The binder, a nanobody, covered a surface of the Jeotgalicoccus DUF1027 domain-containing protein made up of an exposed β-strand, a largely hydrophobic patch where helix meets sheet, and two polar loops.

Target sequence: MITIDHMNFELVENYRDAFDEKVFIEKYSELLNKYDYIVGDVGYEKLRLAGFYKNSKRKVEPDKRVNAIEEYLNEYCNFGCAYFILRKVSKQELKEQAEKSVPEPTEEVNEEAGS

Starting nanobody: DVQLVESGGGLVNPGGSLRLSCAASGRDAGDYNMGWFRQAPGKEREFVVAIGLLGRTIDAVSLEGRFTISRDNAKNTVYLQINSLRPEDTAVYYCASLRSVDYDDKDMLNYVAYWGQGTLVTVSS

In silico complex, binder last:
């Protein structure tokens, strides 16, 4: 679980260990606040960030939906480059996860996407 | 609120093939990582194969590539193609949504957000 500007993000894909929280926080811009997903890639030495909306979101451009991420990555770097995907976790979803989850034993697997 | 309903299970002969379907419904059903798991009688549920948001897949090495996941986003449906069926493949097969897919080495069972109800595959001897 990553928290920035009172928003919470869950790491939902990580390919070739692309995600570095410190670097992400340094590159984050409030212009990304409005998106449902943040994609990061490191194909050219530096982290590049882009925002995307849920596929179901009404009245958004098709090239800003989740299903456009593949084309986005291919234009700048081959599918072989390291990338990650973060999903914004709503306050309601956080409440539901907290109410539903009974504390696990301390040796529970630590997931980067949080739980 | 994602609901997952599997179908396509049944009785098949050894060496045969079977295609399972998993229809996802509810809000944002097409915006999840998806996977297939199975549980043989008396055994723990085990990971079979997963597909990420961009279509990249990862499978359990022990299954020798006989299991292929695919997705049709227009229908919010994932499929499991099972080839060269063996009696030991007899199990209840579960579709699942996944919070995360880490392609580098992770236990997929810990990433499950929602389970389907399961569909039984029986491979006769």
């Amino acid at each position: 679980m990553i928290t920035i500007d009172h928003m919470n993000f869950e790491l939902v894909e990580n390919y070739r260990d692309a995600f570095d929280e410190k670097v992400f926080i340094e590159k984050y811009s409030e212009l990304l606040n409005k998106y449902d997903y943040i994609v990061g890639d490191v194909g050219y030495e530096k982290l590049r960030l882009a925002g995307f909306y849920k596929n179901s979101k009404r009245k958004v451009e098709p090239d800003k939906r989740v299903n456009a991420i593949e084309e986005y990555l291919n234009e700048y770097c081959n599918f072989g480059c390291a990338y990650f995907i973060l999903r914004k976790v709503s306050k309601q979803e956080l409440k539901e996860q907290a109410e539903k989850s009974v504390p696990e034993p301390t040796e529970e697997v630590n997931e980067e996407a949080g739980s | 609120d994602v609901q997952l309903v599997e179908s396509g299970g049944g009785l098949v002969n050894p060496g045969g093939s079977l295609r399972l379907s998993c229809a996802a419904s509810g809000r944002d059903a097409g915006d999840y990582n998806m996977g297939w798991f199975r549980q043989a009688p008396g055994k723990e549920r085990e990971f079979v194969v997963a597909i990420g948001l961009l279509g990249r897949t990862i499978d359990a090495v022990s299954l020798e590539g006989r299991f292929t996941i695919s997705r049709d986003n227009a229908k919010n449906t994932v499929y499991l193609q099972i080839n060269s069926l063996r009696p030991e493949d007899t199990a209840v097969y579960y579709c699942a949504s996944l919070r995360s897919v880490d392609y580098d080495d992770k236990d997929m069972l810990n990433y499950v957000a929602y389970w389907g109800q399961g569909t039984l595959v029986t491979v006769s001897s």

Residues are numbered sequentially along each chain, not by an antibody scheme. At the start, the binder's CDR3 ran along target residues Leu11 to Asp17, CDR2 rested on the patch around Ile69, Tyr83 and Ile85, and CDR1 met the loop from Lys54 to Ser56. All structures and changes in binding described here were computed, not measured.

For G52K/L54W, predicted binding was far lower than for the starting design. The binder's Gly52 had grazed target Glu13, while Leu54 lay against target Ile69, Tyr83 and Ile85. The mutant could not be placed reliably, perhaps because the larger side chains crowded CDR2.

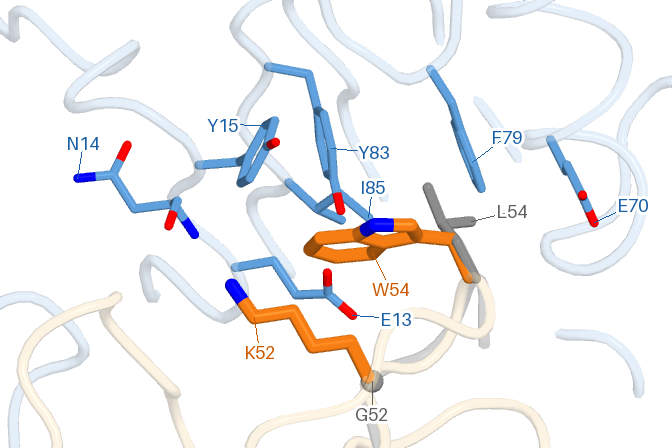
G52K/L54W laid onto the earlier pose near target Glu13, Tyr83 and Ile85, with old side chains gray, new ones orange and target residues blue. Here and below, any dashes link polar atoms that lie close in one sampled model; only those that persist from model to model count as bonds in the text.

The G30N/N33L/L53E mutant was expected to bind less avidly than the starting design. The binder's Gly30 had skimmed target Asn55, Asn33 had hydrogen-bonded to the backbone of target Val12, and Leu53 had packed against target Val66 and Ile85. No dependable pose emerged; burying a carboxylate among those hydrocarbons was one plausible cost.

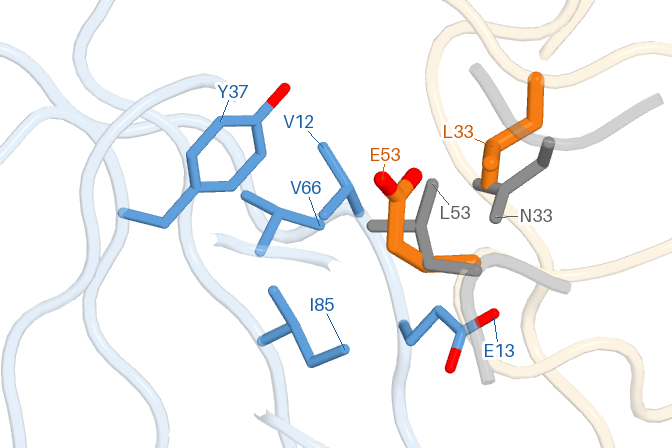
L53E and N33L beside target Val12, Val66 and Ile85.

Adding N33H/R56W/D104K was predicted to make binding much weaker. All three original residues had formed hydrogen bonds with the target: Asn33 with the Val12 backbone, Arg56 with Tyr15, and Asp104 with the backbone of Arg16 and Asp17. The mutant's placement was uncertain, and no single mutation could be blamed.

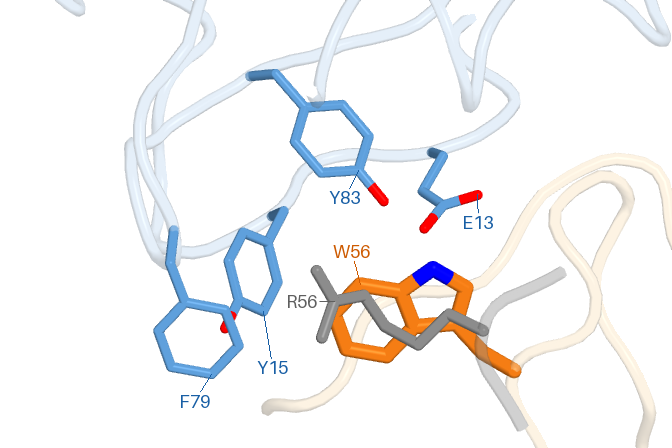
R56W beside target Tyr15, Phe79 and Tyr83.

With D31E/L109I, binding was expected to be better, and this mutant became the best design so far. The binder's Asp31 had bonded to target Tyr37 through its backbone. Glu31, one methylene longer, reached Tyr37 with its side chain and kept the contacts with target Lys54 and Asn55. Binder position 109 made no steady contact before or after, so Glu31 offered the more visible explanation, though it was not tested alone.

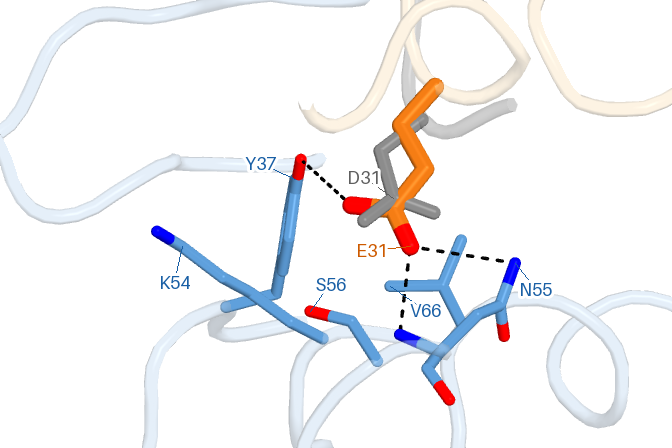
D31E beside target Tyr37, Lys54 and Asn55.

For S100K/D102Q, computed binding was far lower than for the best design so far. The binder's Lys100 lay against target Leu11 and Val12 but lacked serine's hydrogen bond to the Leu11 backbone. Gln102 removed a negative charge near target Asp17 and bonded to target Asn14. However, the binder shifted, and its Glu31, Tyr103 and Asp104 each lost a hydrogen bond, which probably outweighed those gains.

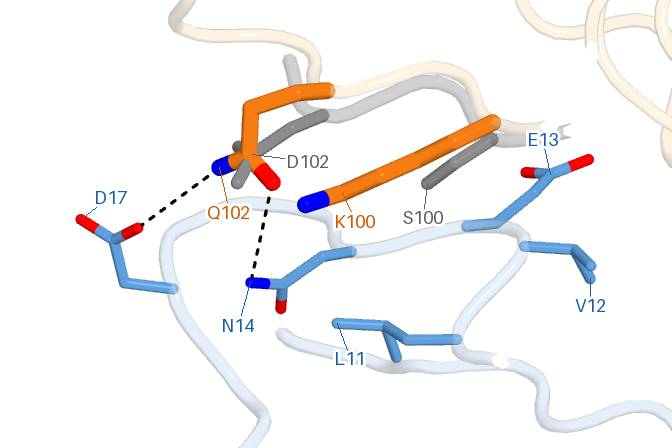
S100K/D102Q beside target Leu11, Val12, Asn14 and Asp17.

The S100G/D102S mutant was predicted to bind about as well as the best design so far and was not kept. The binder's Gly100 gave up the bond to target Leu11, while Ser102 removed the like charge near target Asp17. As the pose moved, a salt bridge from binder Asp28 to target Lys54 gave way to one from binder Arg27 to target Glu93. Gains and losses may have cancelled.

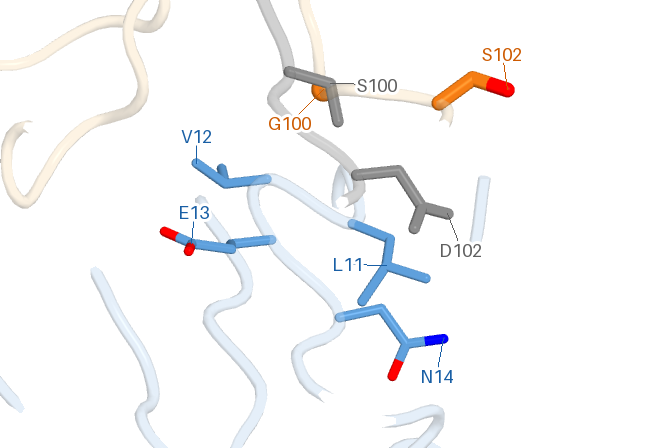
S100G/D102S along target Leu11 to Asn14.

Adding L53R/D104S was expected to weaken binding. The binder's Arg53 kept the backbone bond to target Glu13 but brought charge to a largely nonpolar site. Ser104 bonded to target Asp17, replacing aspartate's hold on the backbone of both Arg16 and Asp17. CDR1 also lost contacts with target Lys54 and Asn55 as the binder shifted.

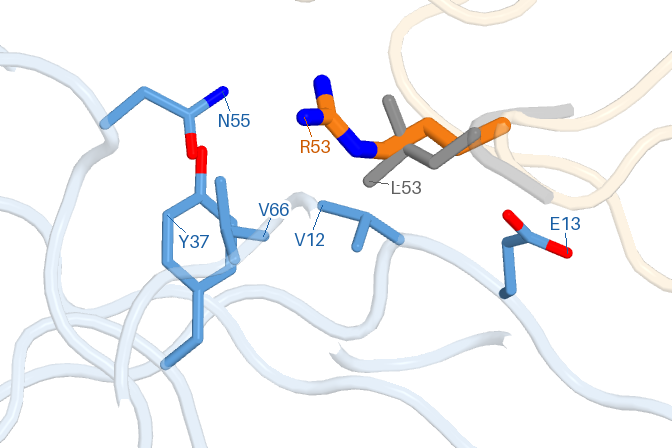
L53R beside target Glu13, Tyr37 and Val66.

With G52W/S100F/V101P, predicted binding was poorer. The binder's Trp52, like glycine, only brushed target Glu13, while Phe100 spread over target Leu11 to Asn14 in an altered pose. Val101 had paired its backbone with target Val12 and Asn14, and Pro101 lost both bonds. Proline has no amide hydrogen to donate, which probably made it a poor partner for this strand.

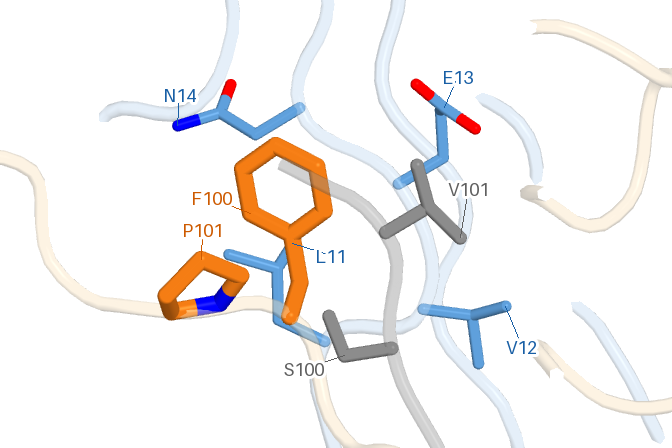
S100F and V101P along target Leu11 to Asn14.

For E31Q/N33P, modelled binding held roughly steady, and the mutant was set aside. The binder's Gln31 stayed against target Lys54 and Asn55 but bonded to Tyr37 through its backbone, while Pro33 lost the bond to target Val12. The pose shifted and the salt bridge to target Lys54 broke. New packing, of binder Tyr32 on target Arg87 and binder Leu53 on target Tyr37 and Ile85, may have compensated.

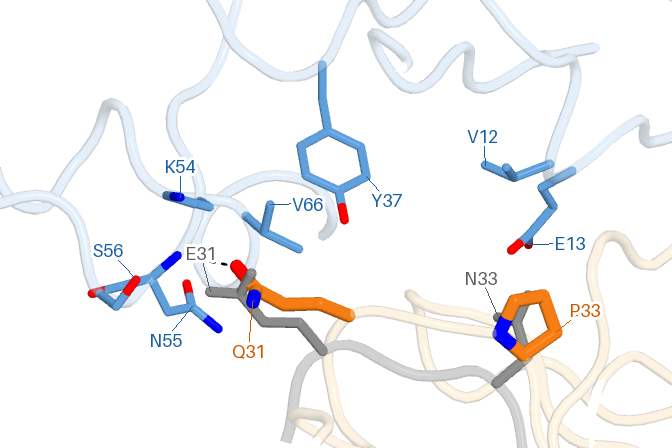
E31Q/N33P beside target Val12, Tyr37, Lys54 and Asn55.

The L54F/S100T mutant was expected to bind much like the best design so far, which stayed unchanged. The binder's Phe54 still covered target Ile69 and Ile85, exchanging Tyr83 for Glu13 and Val66, and Thr100 preserved the bond to the target's Leu11 backbone. Each mutation conserved the chemistry of its position, which may explain the tolerance.

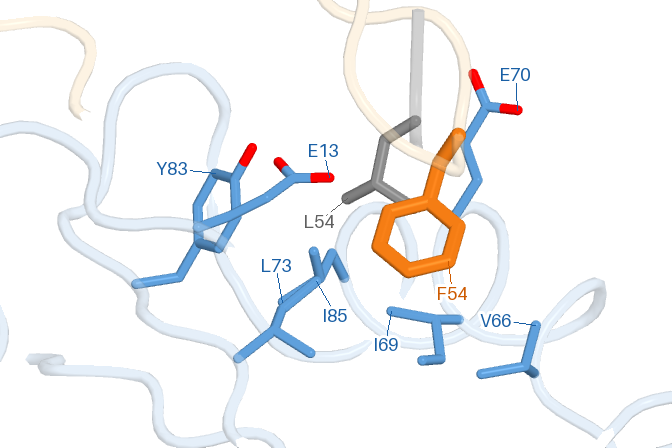
L54F beside target Val66, Ile69, Tyr83 and Ile85.

Adding L54K/V101S was predicted to weaken binding greatly, and no trustworthy pose was found. Lysine introduced a charge where the binder's Leu54 had met target Ile69, Tyr83 and Ile85. Serine favors a β-strand less than valine does, and may have loosened the pairing with target Val12 and Asn14.

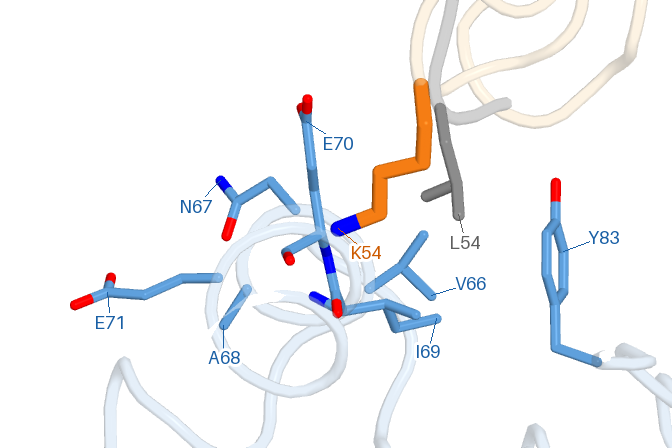
L54K laid onto the earlier pose near target Val66, Ile69, Glu70 and Tyr83.

With S100L/V101I, binding was expected to be better, and both mutations joined D31E/L109I in the best design so far. In a shifted pose, the binder's Leu100 traded serine's hydrogen bond for packing across target Leu11, Val12 and Glu13. Ile101, β-branched like valine, kept the backbone bonds to target Val12 and Asn14. The pair apparently added nonpolar contact while preserving the strand pairing.

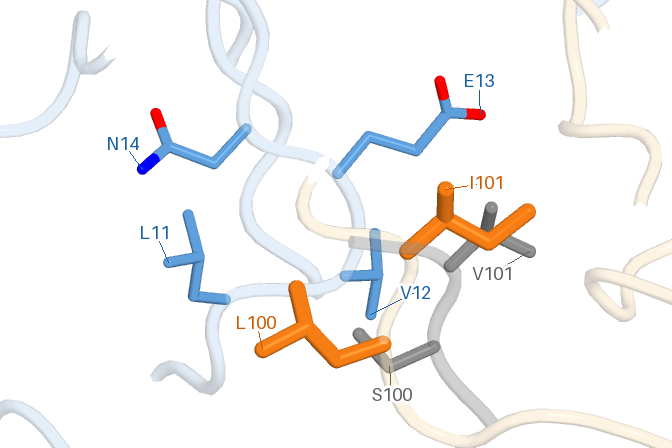
S100L/V101I along target Leu11 to Asn14.

For I101W/Y103G, predicted binding was far lower than for this new best design. The binder's Trp101 kept its backbone bonds and touched target Glu13. Gly103, however, lost everything tyrosine had supplied: a hydrogen bond to target Glu13, backbone pairing with Asn14 and packing against Tyr15. Losing the ring was the likelier cause, although tryptophan's bulk may have contributed to the accompanying shift in pose.

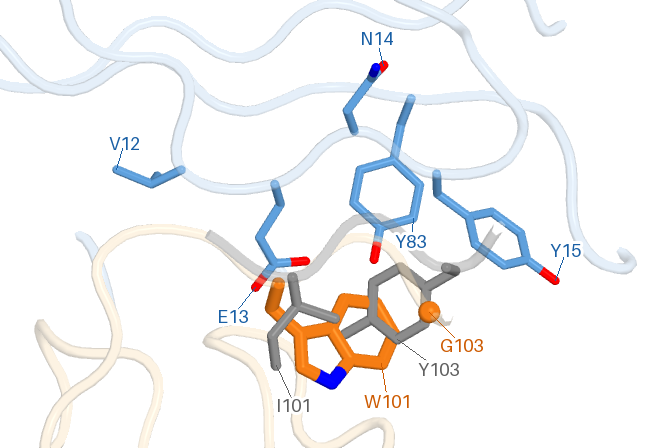
I101W/Y103G beside target Glu13, Asn14 and Tyr15.

The E31K/D102Y/I109K mutant was expected to bind less avidly. The binder's Lys31 abandoned target Tyr37, Lys54 and Asn55 for a salt bridge with Glu93, which put it near the target's positively charged Arg87. Binder Tyr102 packed against target Asn14, and binder Lys109 made no lasting contact. The charge reversal at position 31 plausibly displaced CDR1, whose salt bridge to target Lys54 also broke.

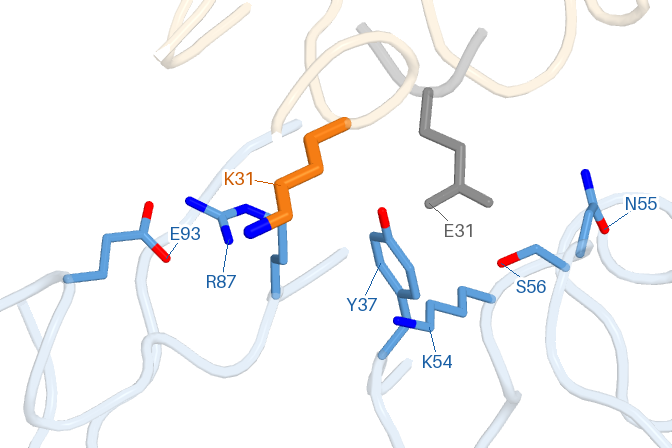
E31K with target Tyr37, Lys54, Arg87 and Glu93.

Adding G52H/R99K/I101N made computed binding much weaker and left the pose unresolved. The binder's Gly52 and Arg99 had made only glancing contacts, whereas Ile101 had paired with target Val12 and Asn14. Asparagine's low strand preference or crowding by histidine could have been responsible.

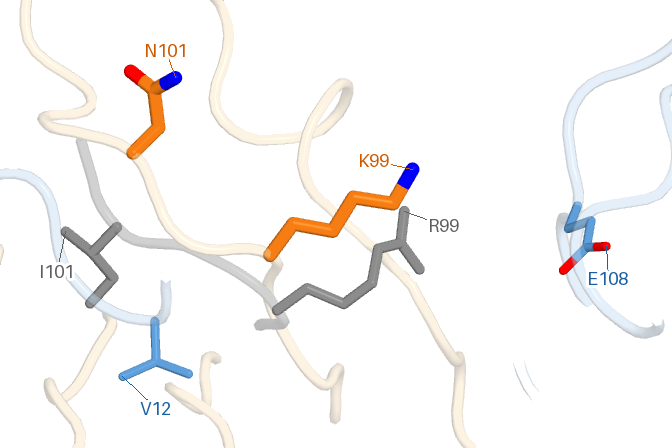
I101N and R99K with target Val12 and Glu108.

With I101V/D104Y, binding was predicted to be poorer. The binder's restored Val101 kept the strand pairing. Tyr104 leaned on target Arg16 and Asp17 without aspartate's hydrogen bonds to their backbone, and binder Tyr103 lost its bond to target Glu13. This suggested that a small carboxylate suited the loop better than a ring, though the smaller residue at 101 may also have mattered.

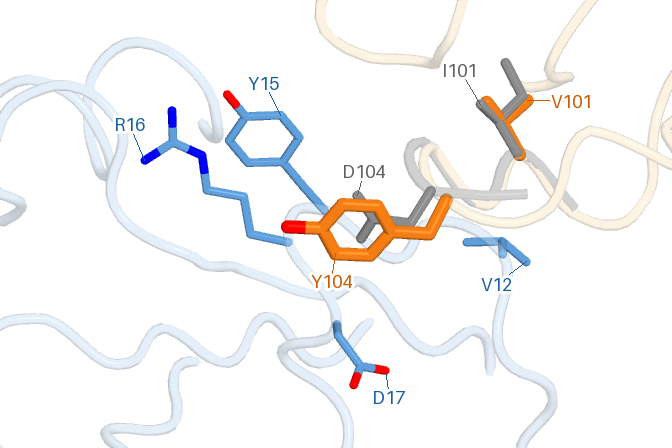
I101V/D104Y beside target Val12, Arg16 and Asp17.

For L100S/I109V, modelled binding was lower. The binder's Ser100 regained its bond to the backbone of target Leu11 but packed only against Val12, while Val109, like isoleucine, made no steady contact. The result was consistent with leucine's broader packing being worth more than that hydrogen bond.

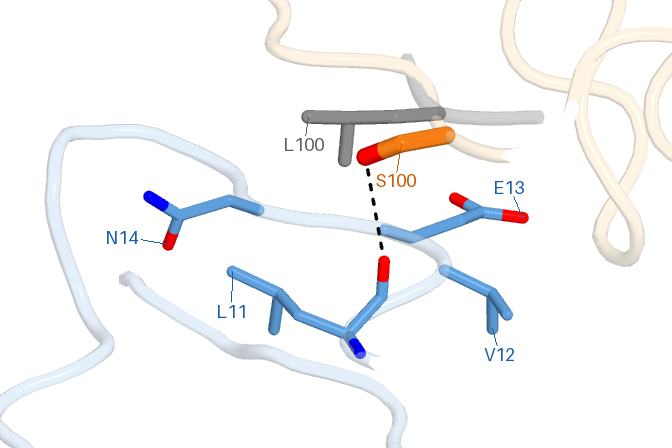
L100S beside target Leu11, Val12 and Glu13.

The N33P/M34N/I58Y mutant was predicted to bind more avidly than the best design so far and replaced it. The binder's Pro33 gave up the bond to target Val12, and binder positions 34 and 58 had no steady contact before or after. As with E31Q/N33P, the pose shifted, bringing binder Tyr32 onto target Arg87 and binder Leu53 onto target Ile85 at the expense of the salt bridge to target Lys54. That earlier mutant had been neutral, so these contacts did not fully explain the gain.

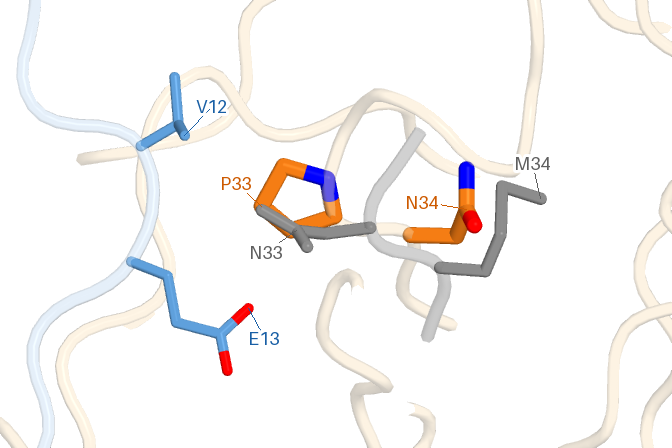
N33P and M34N with target Val12 and Glu13.

The best design overall carried D31E/N33P/M34N/I58Y/S100L/V101I/L109I. It had a confidently modelled interface and was predicted to bind far better than the starting nanobody.

Final sequence: DVQLVESGGGLVNPGGSLRLSCAASGRDAGEYPNGWFRQAPGKEREFVVAIGLLGRTYDAVSLEGRFTISRDNAKNTVYLQINSLRPEDTAVYYCASLRLIDYDDKDMINYVAYWGQGTLVTVSS

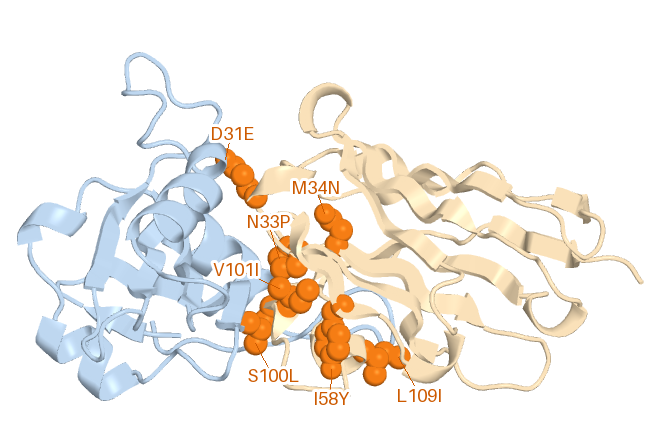
The whole final complex, with the target pale blue, the binder pale orange and side chains that differ from the start as orange spheres.

Taken together, the predictions favored a CDR3 that paired with the target's exposed strand. This meant leucine at binder position 100 to cover target Leu11 to Glu13, a β-branched hydrophobic residue at 101, tyrosine at 103 against target Glu13 and Tyr15, and aspartate at 104 to hold the backbone of target Arg16 and Asp17. In CDR2 they favored Leu53 and leucine or phenylalanine at 54 on the hydrophobic patch, with Arg56 bonding to target Tyr15 and Tyr83. In CDR1, Glu31 suited the site formed by target Tyr37, Lys54 and Asn55, whereas the salt bridge from binder Asp28 was dispensable.

Predicted binding fell in mutants with bulk at binder position 52, charge at 53 or 54, lysine at 31 or 100, proline or a small polar residue at 101, or a replacement for Tyr103 or Asp104. Because every mutant combined several mutations, each of these preferences remained an inference.